Scientist: This site mixes exposed hydrophobic side chains with acidic and basic ones, across helices and strands. How does an antibody cover the greasy parts without stranding a charge? The target is a DUF1330 domain-containing protein from Sphingomonadales.

Target: MAAYFIASVTSHDDGWVADYQANVPPMVARFGGELICRSNQFERFEGEGAAPHYTVIIRFPAMADVQAFMACPDYAPFKVARIAGATSDIFAVAD

Starting Fv: VH: QVQLVESGGGLVKPGGSLRLSCAASGFTFSKNPVNWVRQAPGKGLEWVGRIIRVAKSVTTDHAAPVKGRFAISRDDSENTLYLQMNSLKTEDTAVYYCTTPIVVRHSGLFYLFPVWGQGTMVTVSS VL: DIQMTQSPSSLSASVGDRVTITCRAGQSVDIDVNWYQQKPGKAPKLLIYAADELDSGVPSRFSGSGSGTDFTLTISSLQREDFATYYCQQYWAFWSFGGGTKVEIK

Co-folded model of the target and the binder:
Amino acid sequence: MAAYFIASVTSHDDGWVADYQANVPPMVARFGGELICRSNQFERFEGEGAAPHYTVIIRFPAMADVQAFMACPDYAPFKVARIAGATSDIFAVAD
Amino acid sequence: QVQLVESGGGLVKPGGSLRLSCAASGFTFSKNPVNWVRQAPGKGLEWVGRIIRVAKSVTTDHAAPVKGRFAISRDDSENTLYLQMNSLKTEDTAVYYCTTPIVVRHSGLFYLFPVWGQGTMVTVSS
Amino acid sequence: DIQMTQSPSSLSASVGDRVTITCRAGQSVDIDVNWYQQKPGKAPKLLIYAADELDSGVPSRFSGSGSGTDFTLTISSLQREDFATYYCQQYWAFWSFGGGTKVEIK
């Protein structure tokens, strides 16, 4: 069944963004991912932590597709660049 | 003040070669993806290819009709992008534009704002 | 590759008419859509970026709307200088353009 990839990002050095935006969406599409939401409208109802700058939700056909995307060697350099320039909280949930 | 200026267009016979240049000012190609887009006379806009940075190296992608015939490269010391066009066909006749997305942050989100050159004409005919 | 289906391919309208042009993406592109105006012999001119943000110096009669898969460019009161071809473009995954809409003034 579907899996939902959820990434909350706060960027403190935007130098990673141009290359990431140019390369990563085609990789997401390659593994069947479809953008559901990209929003800066964050509201915390319970729990702690600062609001992220934005959150992305991507639906994949299955959790295995999320795992394949995250492990893809082509993604690694963009992941490294994002981690260097941003603080991220990324997880996925199966439907 | 980001500006892009294409040059090197002209008349060439089928099977010939031509190299286009795109000179940039106000930003650095080495840190930004750059695209080539073309428009045949009386037709719509068509993406040709791009050059991007992946880690410490450079990667190019090309549209299927030009794959294997066109090559994109850059000279970071001159802040100039090139499109090498080989084995040209009459259907390659078009105005060629270079264009780059500039990242614009608006309300915490990132948007890609395109900057376009004015274009250079390539005519492939006998 | 994300297809952008633009309609209509052409239209005729009178000065003062409200004109709408639509693009449908083959999958969600969120708000990563630009709209361009192009007059014969000229480079494309950006009108709208990020689906609904008006570029500097573009007359306020132009507006964009939409998110996800369905996008609209609207000219609220067509003027003689608006005779042109209009293109949508997605930049979510690679780049692709709509087929264009030629606007002719009656």
């Amino acid at each position: 069944m579907a899996a939902y990839f959820i990434a909350s990002v706060t960027s403190h050095d935007d130098g990673w963004v141009a290359d990431y935006q140019a390369n990563v969406p085609p990789m997401v599409a390659r593994f069947g991912g479809e953008l559901i939401c990209r929003s800066n409208q964050f509201e915390r109802f319970e729990g702690e932590g600062a609001a992220p700058h934005y959150t992305v939700i991507i639906r994949f056909p299955a959790m295995a597709d999320v795992q394949a995307f995250m492990a893809c060697p082509d993604y690694a350099p963009f992941k490294v660049a994002r981690i260097a320039g941003a603080t991220s909280d990324i997880f996925a949930v199966a439907d | 003040q980001v500006q892009l200026v294409e040059s090197g267009g002209g008349l060439v016979k089928p099977g010939g070669s031509l190299r286009l240049s795109c000179a940039a000012s106000g930003f650095t190609f080495s840190k930004n993806p750059v695209n080539w887009v073309r428009q045949a006379p009386g037709k719509g806009l068509e993406w040709v290819g791009r050059i991007i940075r992946v880690a410490k190296s450079v990667t190019t992608d090309h549209a299927a009709p030009v794959k294997g015939r066109f090559a994109i490269s850059r000279d970071d010391s001159e802040n100039t992008l090139y499109l090498q066009m080989n084995s040209l066909k009459t259907e390659d006749t078009a105005v060629y534009y270079c264009t780059t997305p500039i990242v614009v942050r608006h309300s915490g989100l990132f948007y890609l704002f395109p900057v376009w050159g004015q274009g250079t004409m390539v005519t492939v005919s006998s | 590759d994300i297809q952008m289906t633009q309609s209509p391919s052409s239209l005729s309208a009178s000065v003062g008419d409200r004109v709408t042009i639509t693009c449908r993406a083959g999958q969600s592109v969120d708000i990563d859509v630009n709209w361009y105006q192009q007059k014969p012999g000229k480079a494309p001119k950006l009108l709208i970026y990020a689906a609904d943000e008006l570029d500097s110096g573009v007359p306020s009669r132009f507006s964009g709307s939409g998110s996800g898969t369905d996008f609209t460019l609207t000219i609220s009161s067509l003027q003689r200088e608006d005779f042109a071809t209009y293109y949508c473009q997605q930049y979510w995954a690679f780049w692709s353009f709509g087929g264009g809409t030629k606007v002719e003034i009656k």

Colleague: Every structure and outcome here is computed, and none has been confirmed by experiment. Numbering is sequential along each chain; antibody residues carry VH or VL, and the rest are the target's. Each mutant is compared with the incumbent, the best design so far.

Scientist: Take VH R50->I + VH R105->Y + VH L109->M + VL D30->Q. VH R50 hydrogen-bonds to N23 and the A22 backbone, and VH R105 to H53 while pairing with D14. VH L109 lies against R38, N40 and Y54; VL D30 touches L35 and pairs with R38. The predicted effect on binding?

Colleague: None, so the starting design stays. VH I50 and VH Y105 lose their partners, VH M109 keeps the leucine's, and VL Q30 rests on L35 and C37. New contacts, including a salt bridge from VH D61 to R30, may offset the losses.

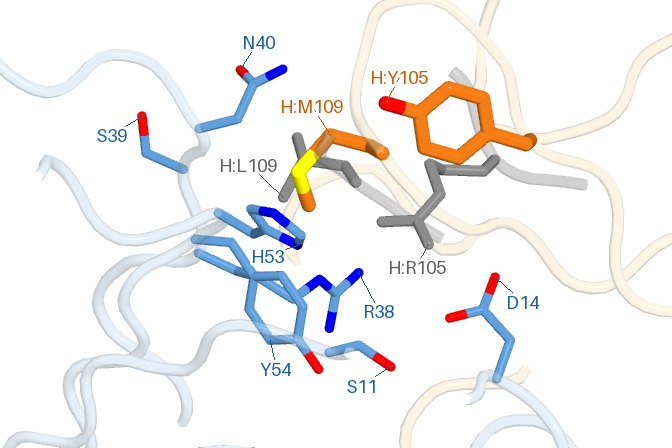
VH L109->M and VH R105->Y near R38, Y54, D14 and H53, with old side chains gray, new ones orange and target residues blue. These views use one predicted model apiece and draw its polar contacts as dashes; the text follows the consensus of the predictions, so the two can differ.

Scientist: VH P33, in CDR-H1, sits against the helical A18 and A22. True or false: VH P33->S is predicted to bind less tightly.

Colleague: False; it comes out roughly equal. Serine only grazes D19 and A22, and the salt bridge from VH R53 to D19 goes. Neither that pair nor the proline ring seems essential.

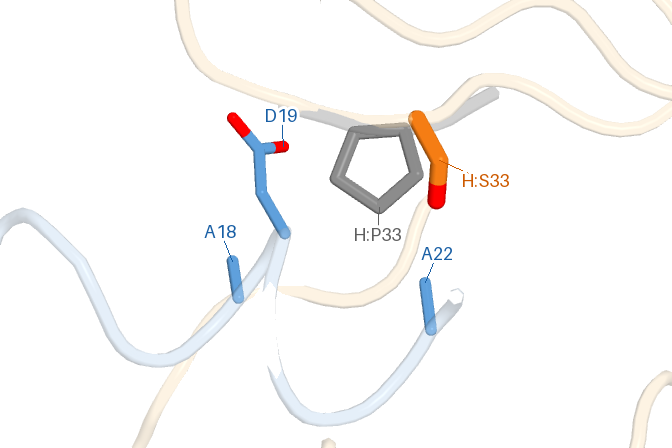
VH P33->S beside A18, D19 and A22.

Scientist: VL V29, in CDR-L1, just brushes L35. Does VL V29->L help or hurt?

Colleague: Neither, by prediction. Leucine is equally marginal against L35, so its extra carbon probably buries nothing useful.

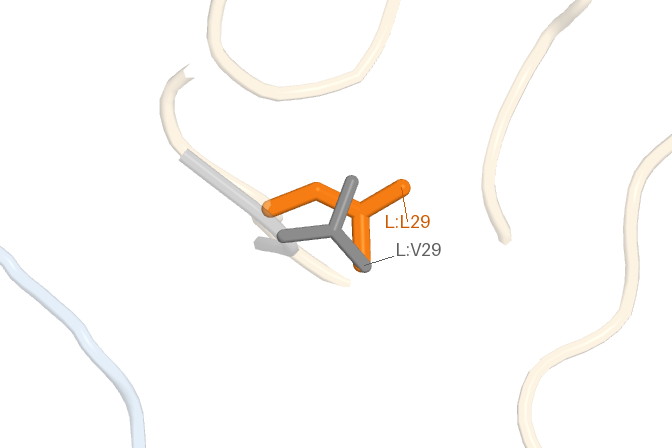
VL V29->L, with no target residue near enough to draw.

Scientist: VH R53, in CDR-H2, makes that salt bridge with D19. Is VH R53->S a stronger binder?

Colleague: No, it is modelled as equivalent, although serine scarcely reaches D19. An exposed ion pair often earns little, because water solvates the separated charges well.

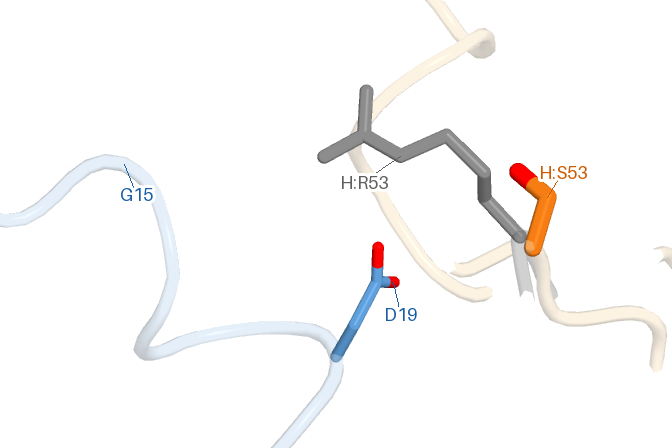
VH R53->S near G15 and D19.

Scientist: Consider VH G108->P + VH L112->K + VL D30->S + VL D32->L. In CDR-H3, VH G108 skims H53 and Y54, and VH L112 touches Q21. Both aspartates pair with R38, and VL D30 also meets L35. Does this cost us binding?

Colleague: Yes, binding is predicted to fall, and the mutant has no reliable placement on the target. Proline might distort the loop, or R38 might miss having any acidic partner, but I can't separate the causes. The starting design remains the incumbent.

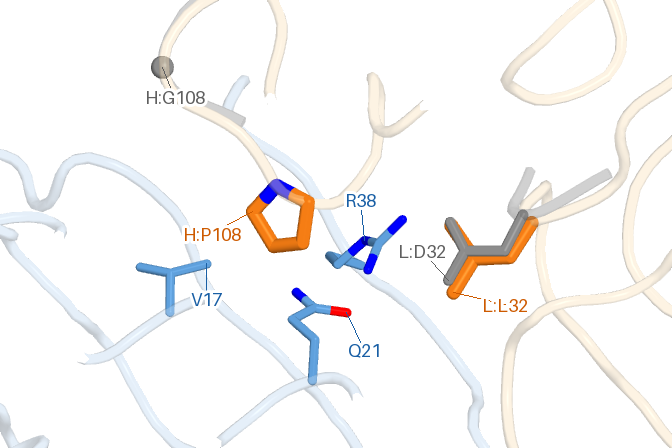
VH G108->P and VL D32->L near V17, Q21 and R38, with the mutant laid onto the incumbent's pose.

Scientist: VH V54, in CDR-H2, touches P77 and F78. Does VH V54->F tend to improve or spoil binding?

Colleague: The prediction is that it improves it, so this becomes the incumbent. The ring reaches M27 and D74 while retaining F78, probably covering a largely hydrophobic patch between helices better than valine can. VH R53 gains a backbone hydrogen bond to N23, while VH R50 loses its bond to that residue.

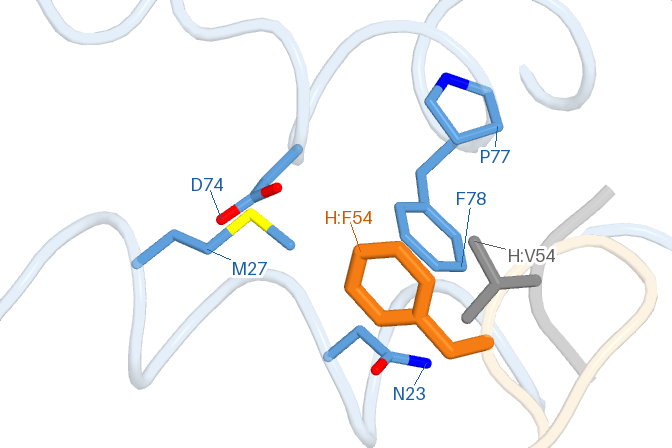
VH V54->F among N23, M27, D74, P77 and F78.

Scientist: VH R105, in CDR-H3, forms a salt bridge with D14 and a hydrogen bond with H53. A verdict on what VH R105->G does to predicted binding?

Colleague: Decline. Glycine holds neither partner and may also loosen the loop. Tyrosine lost those contacts too, in a mutant that broke even, so either its companion substitutions compensated or having a side chain here matters in itself.

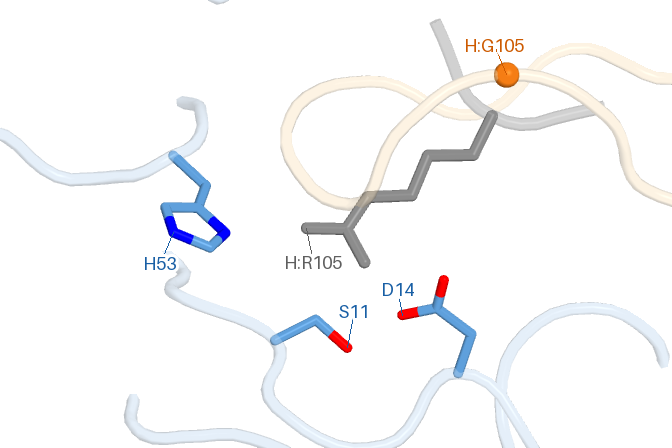
VH R105->G near S11, D14 and H53.

Scientist: VH R50, in CDR-H2, still hydrogen-bonds to the A22 backbone. True or false: VH R50->Y binds less tightly.

Colleague: True, as modelled. Tyrosine gives up that bond and only grazes P26, while VH I52 leaves A22 and VH R53 leaves D19. Isoleucine was tolerated in combination, so the ring may be disturbing its neighbours on top of losing the bond.

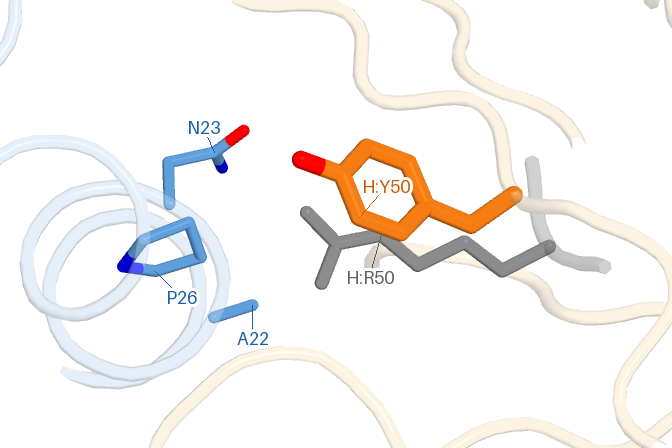
VH R50->Y near A22, N23 and P26.

Scientist: VL D30, in CDR-L1, lies against L35 and forms a salt bridge with R38. Does VL D30->S alone help or hurt?

Colleague: It helps predicted binding greatly, and becomes the incumbent. Serine keeps L35 and trades the salt bridge for a hydrogen bond to the R38 backbone. With VL D32 available to pair with the arginine, a small hydroxyl probably suits this strand better than another carboxylate, which is costly to desolvate. The same substitution was in the mutant that lost its placement, so a poor combination can hide a useful change.

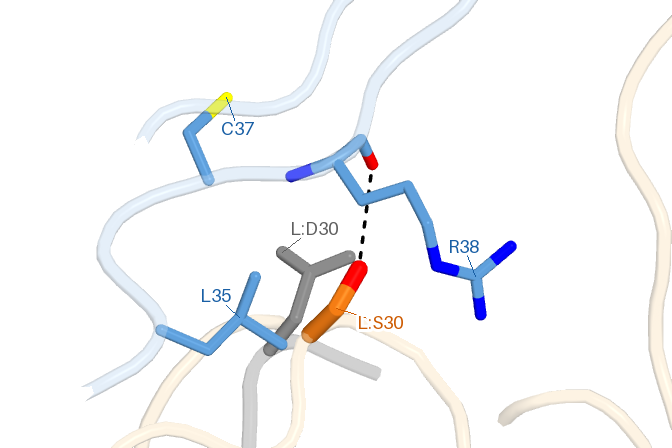
VL D30->S beside L35, C37 and R38.

Scientist: VH F110, in CDR-H3, nestles among S11, D14, V17 and Y54, and its backbone hydrogen-bonds to R38. Is VH F110->M a stronger binder?

Colleague: No, it is predicted to be far weaker, with no trustworthy docked arrangement. Methionine is hydrophobic too, so I infer that this hollow needs the flat, rigid shape of a ring.

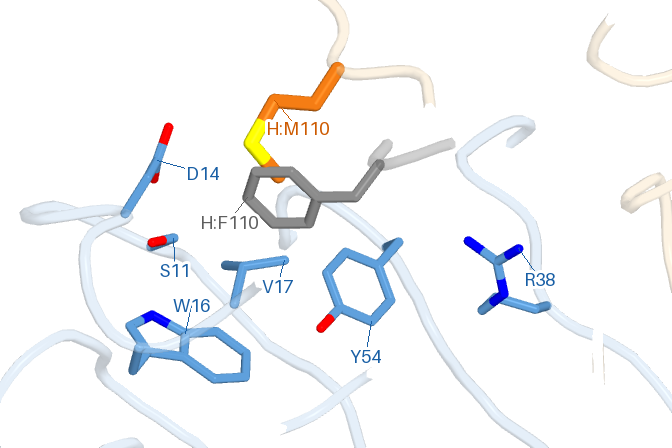
VH F110->M near S11, D14, V17 and Y54, with the mutant laid onto the incumbent's pose.

Scientist: VH A55, in CDR-H2, rests on P77. Does VH A55->S cost us anything?

Colleague: No cost; predicted binding holds, and the incumbent stays. Serine rests on P77 too, suggesting that either small side chain fits.

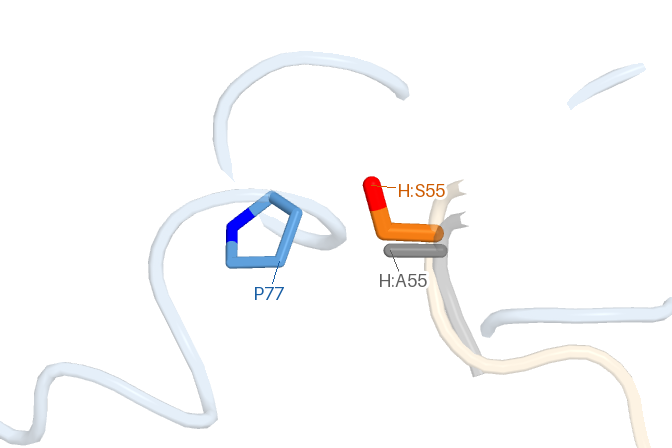
VH A55->S beside P77.

Scientist: VH P101, early in CDR-H3, has no lasting contact with the target. Does VH P101->Y tend to improve or spoil things?

Colleague: It tends to spoil modelled binding. Tyrosine merely brushes A18 and A22, and VH L112 comes away from Q21. In these surroundings, the ring seems to disturb the loop without finding a good partner.

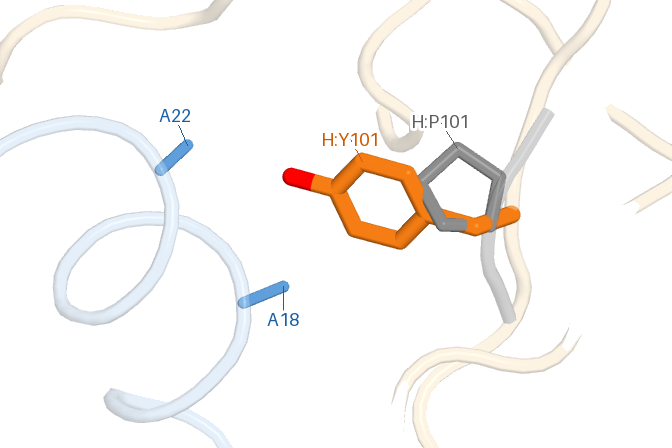
VH P101->Y near A18 and A22.

Scientist: VH I52, in CDR-H2, leans on A22. Your prediction for VH I52->L?

Colleague: Unchanged. Leucine covers A22 as well, so the branching appears to matter little. We keep isoleucine.

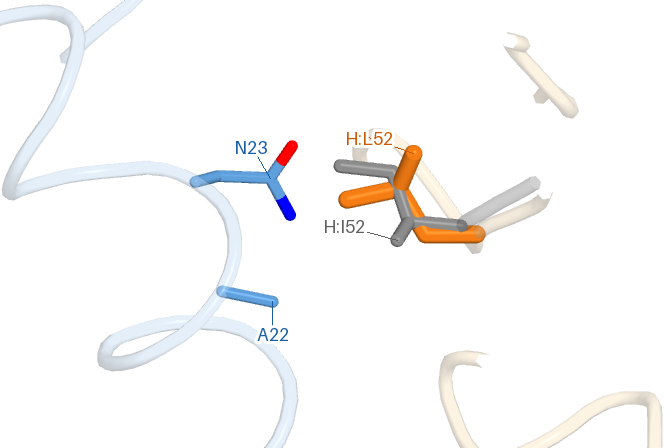
VH I52->L beside A22 and N23.

Scientist: Take VH I52->T + VH P101->Y + VH V103->L + VH F110->Y. VH I52 touches A22, VH P101 nothing consistently, and VH V103 covers V17 and A18. VH F110 sits among S11, D14, V17 and Y54. True or false: this binds less tightly.

Colleague: False; it is predicted to bind more tightly, and becomes the incumbent. VH Y110 keeps a ring against D14 and V17 and hydrogen-bonds to D14, though the S11 and Y54 contacts and the backbone bond to R38 go. VH L103 still covers V17 and A18, and VH T52 only skims A22 and N23. VH Y101 now hydrogen-bonds to Q21. That tyrosine hurt alone, so its neighbours may let it settle differently, but no single substitution can take the credit.

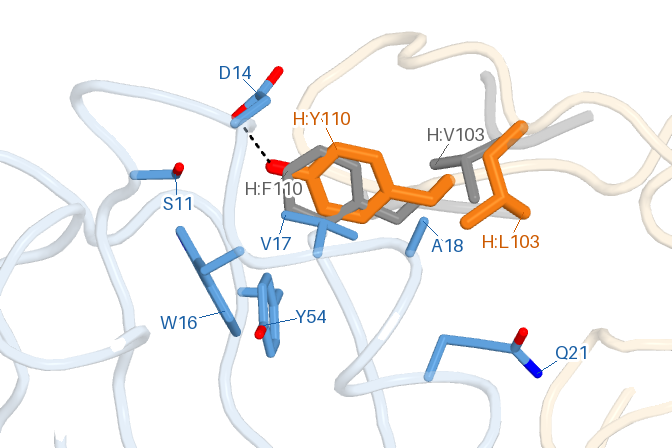
VH F110->Y and VH V103->L near D14, V17, A18, Q21 and Y54.

Scientist: Consider VH F54->D + VL S28->F + VL V29->M + VL W92->P. VH F54 contacts N23, M27, D74 and F78. VL S28 brushes L35 and I36, and VL V29 brushes L35. VL W92, in CDR-L3, spans P25, L35 and R38. Help or hurt?

Colleague: It hurts badly in the prediction, and the antibody shifts on the target. VH D54 and VL F28 find no stable partner, VL M29 grazes A29, and VL P92 meets A22. VH R50 and VH R53 lose their polar bonds. Removing both large rings and putting a carboxylate near D74 are plausible causes, though neither is isolated.

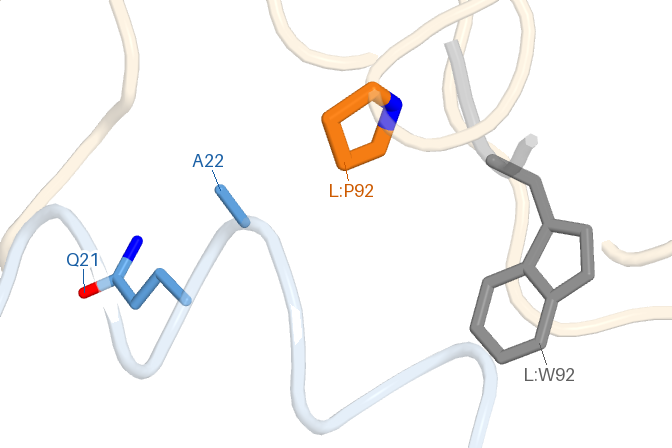
VL W92->P near Q21 and A22, with the incumbent laid onto the mutant's pose.

Scientist: Which design is best overall?

Colleague: The one carrying VH I52->T + VH V54->F + VH P101->Y + VH V103->L + VH F110->Y + VL D30->S. It is predicted to bind far better than the start, with a confidently modelled interface.

Its sequence: VH: QVQLVESGGGLVKPGGSLRLSCAASGFTFSKNPVNWVRQAPGKGLEWVGRITRFAKSVTTDHAAPVKGRFAISRDDSENTLYLQMNSLKTEDTAVYYCTTYILVRHSGLYYLFPVWGQGTMVTVSS VL: DIQMTQSPSSLSASVGDRVTITCRAGQSVSIDVNWYQQKPGKAPKLLIYAADELDSGVPSRFSGSGSGTDFTLTISSLQREDFATYYCQQYWAFWSFGGGTKVEIK

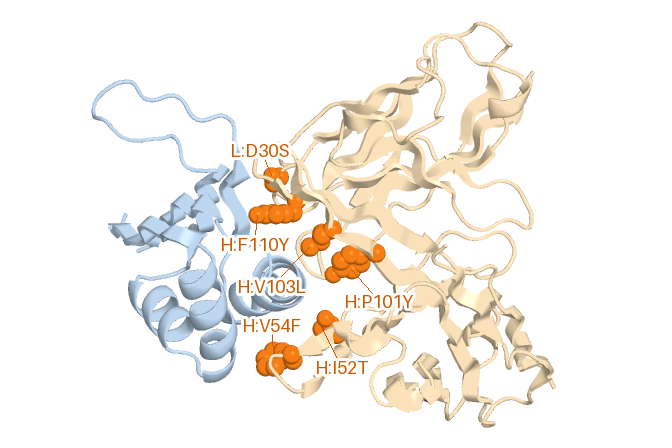
The whole final complex, with the target pale blue, the antibody pale orange and side chains that differ from the start as orange spheres.

Scientist: So what does this target want from a binder?

Colleague: The predictions favor aromatic rings at VH 54, against M27 and F78, and at VH 110, against D14 and V17. By the strand, they favor a small hydroxyl at VL 30 for the R38 backbone, with VL D32 pairing with that arginine's side chain. Arginines are worth keeping at VH 105, for D14 and H53, and at VH 50, for the A22 backbone. VL W92 over P25 and L35 also looks valuable, though its evidence comes only from a combination, as does that for VL D32. VH 33, 52, 53 and 55 and VL 29 tolerate the single changes tried.

They disfavor methionine at VH 110, glycine at VH 105, tyrosine at VH 50, and tyrosine at VH 101 on its own. Avoid stripping out the large rings together, and don't assume that every salt bridge earns its place.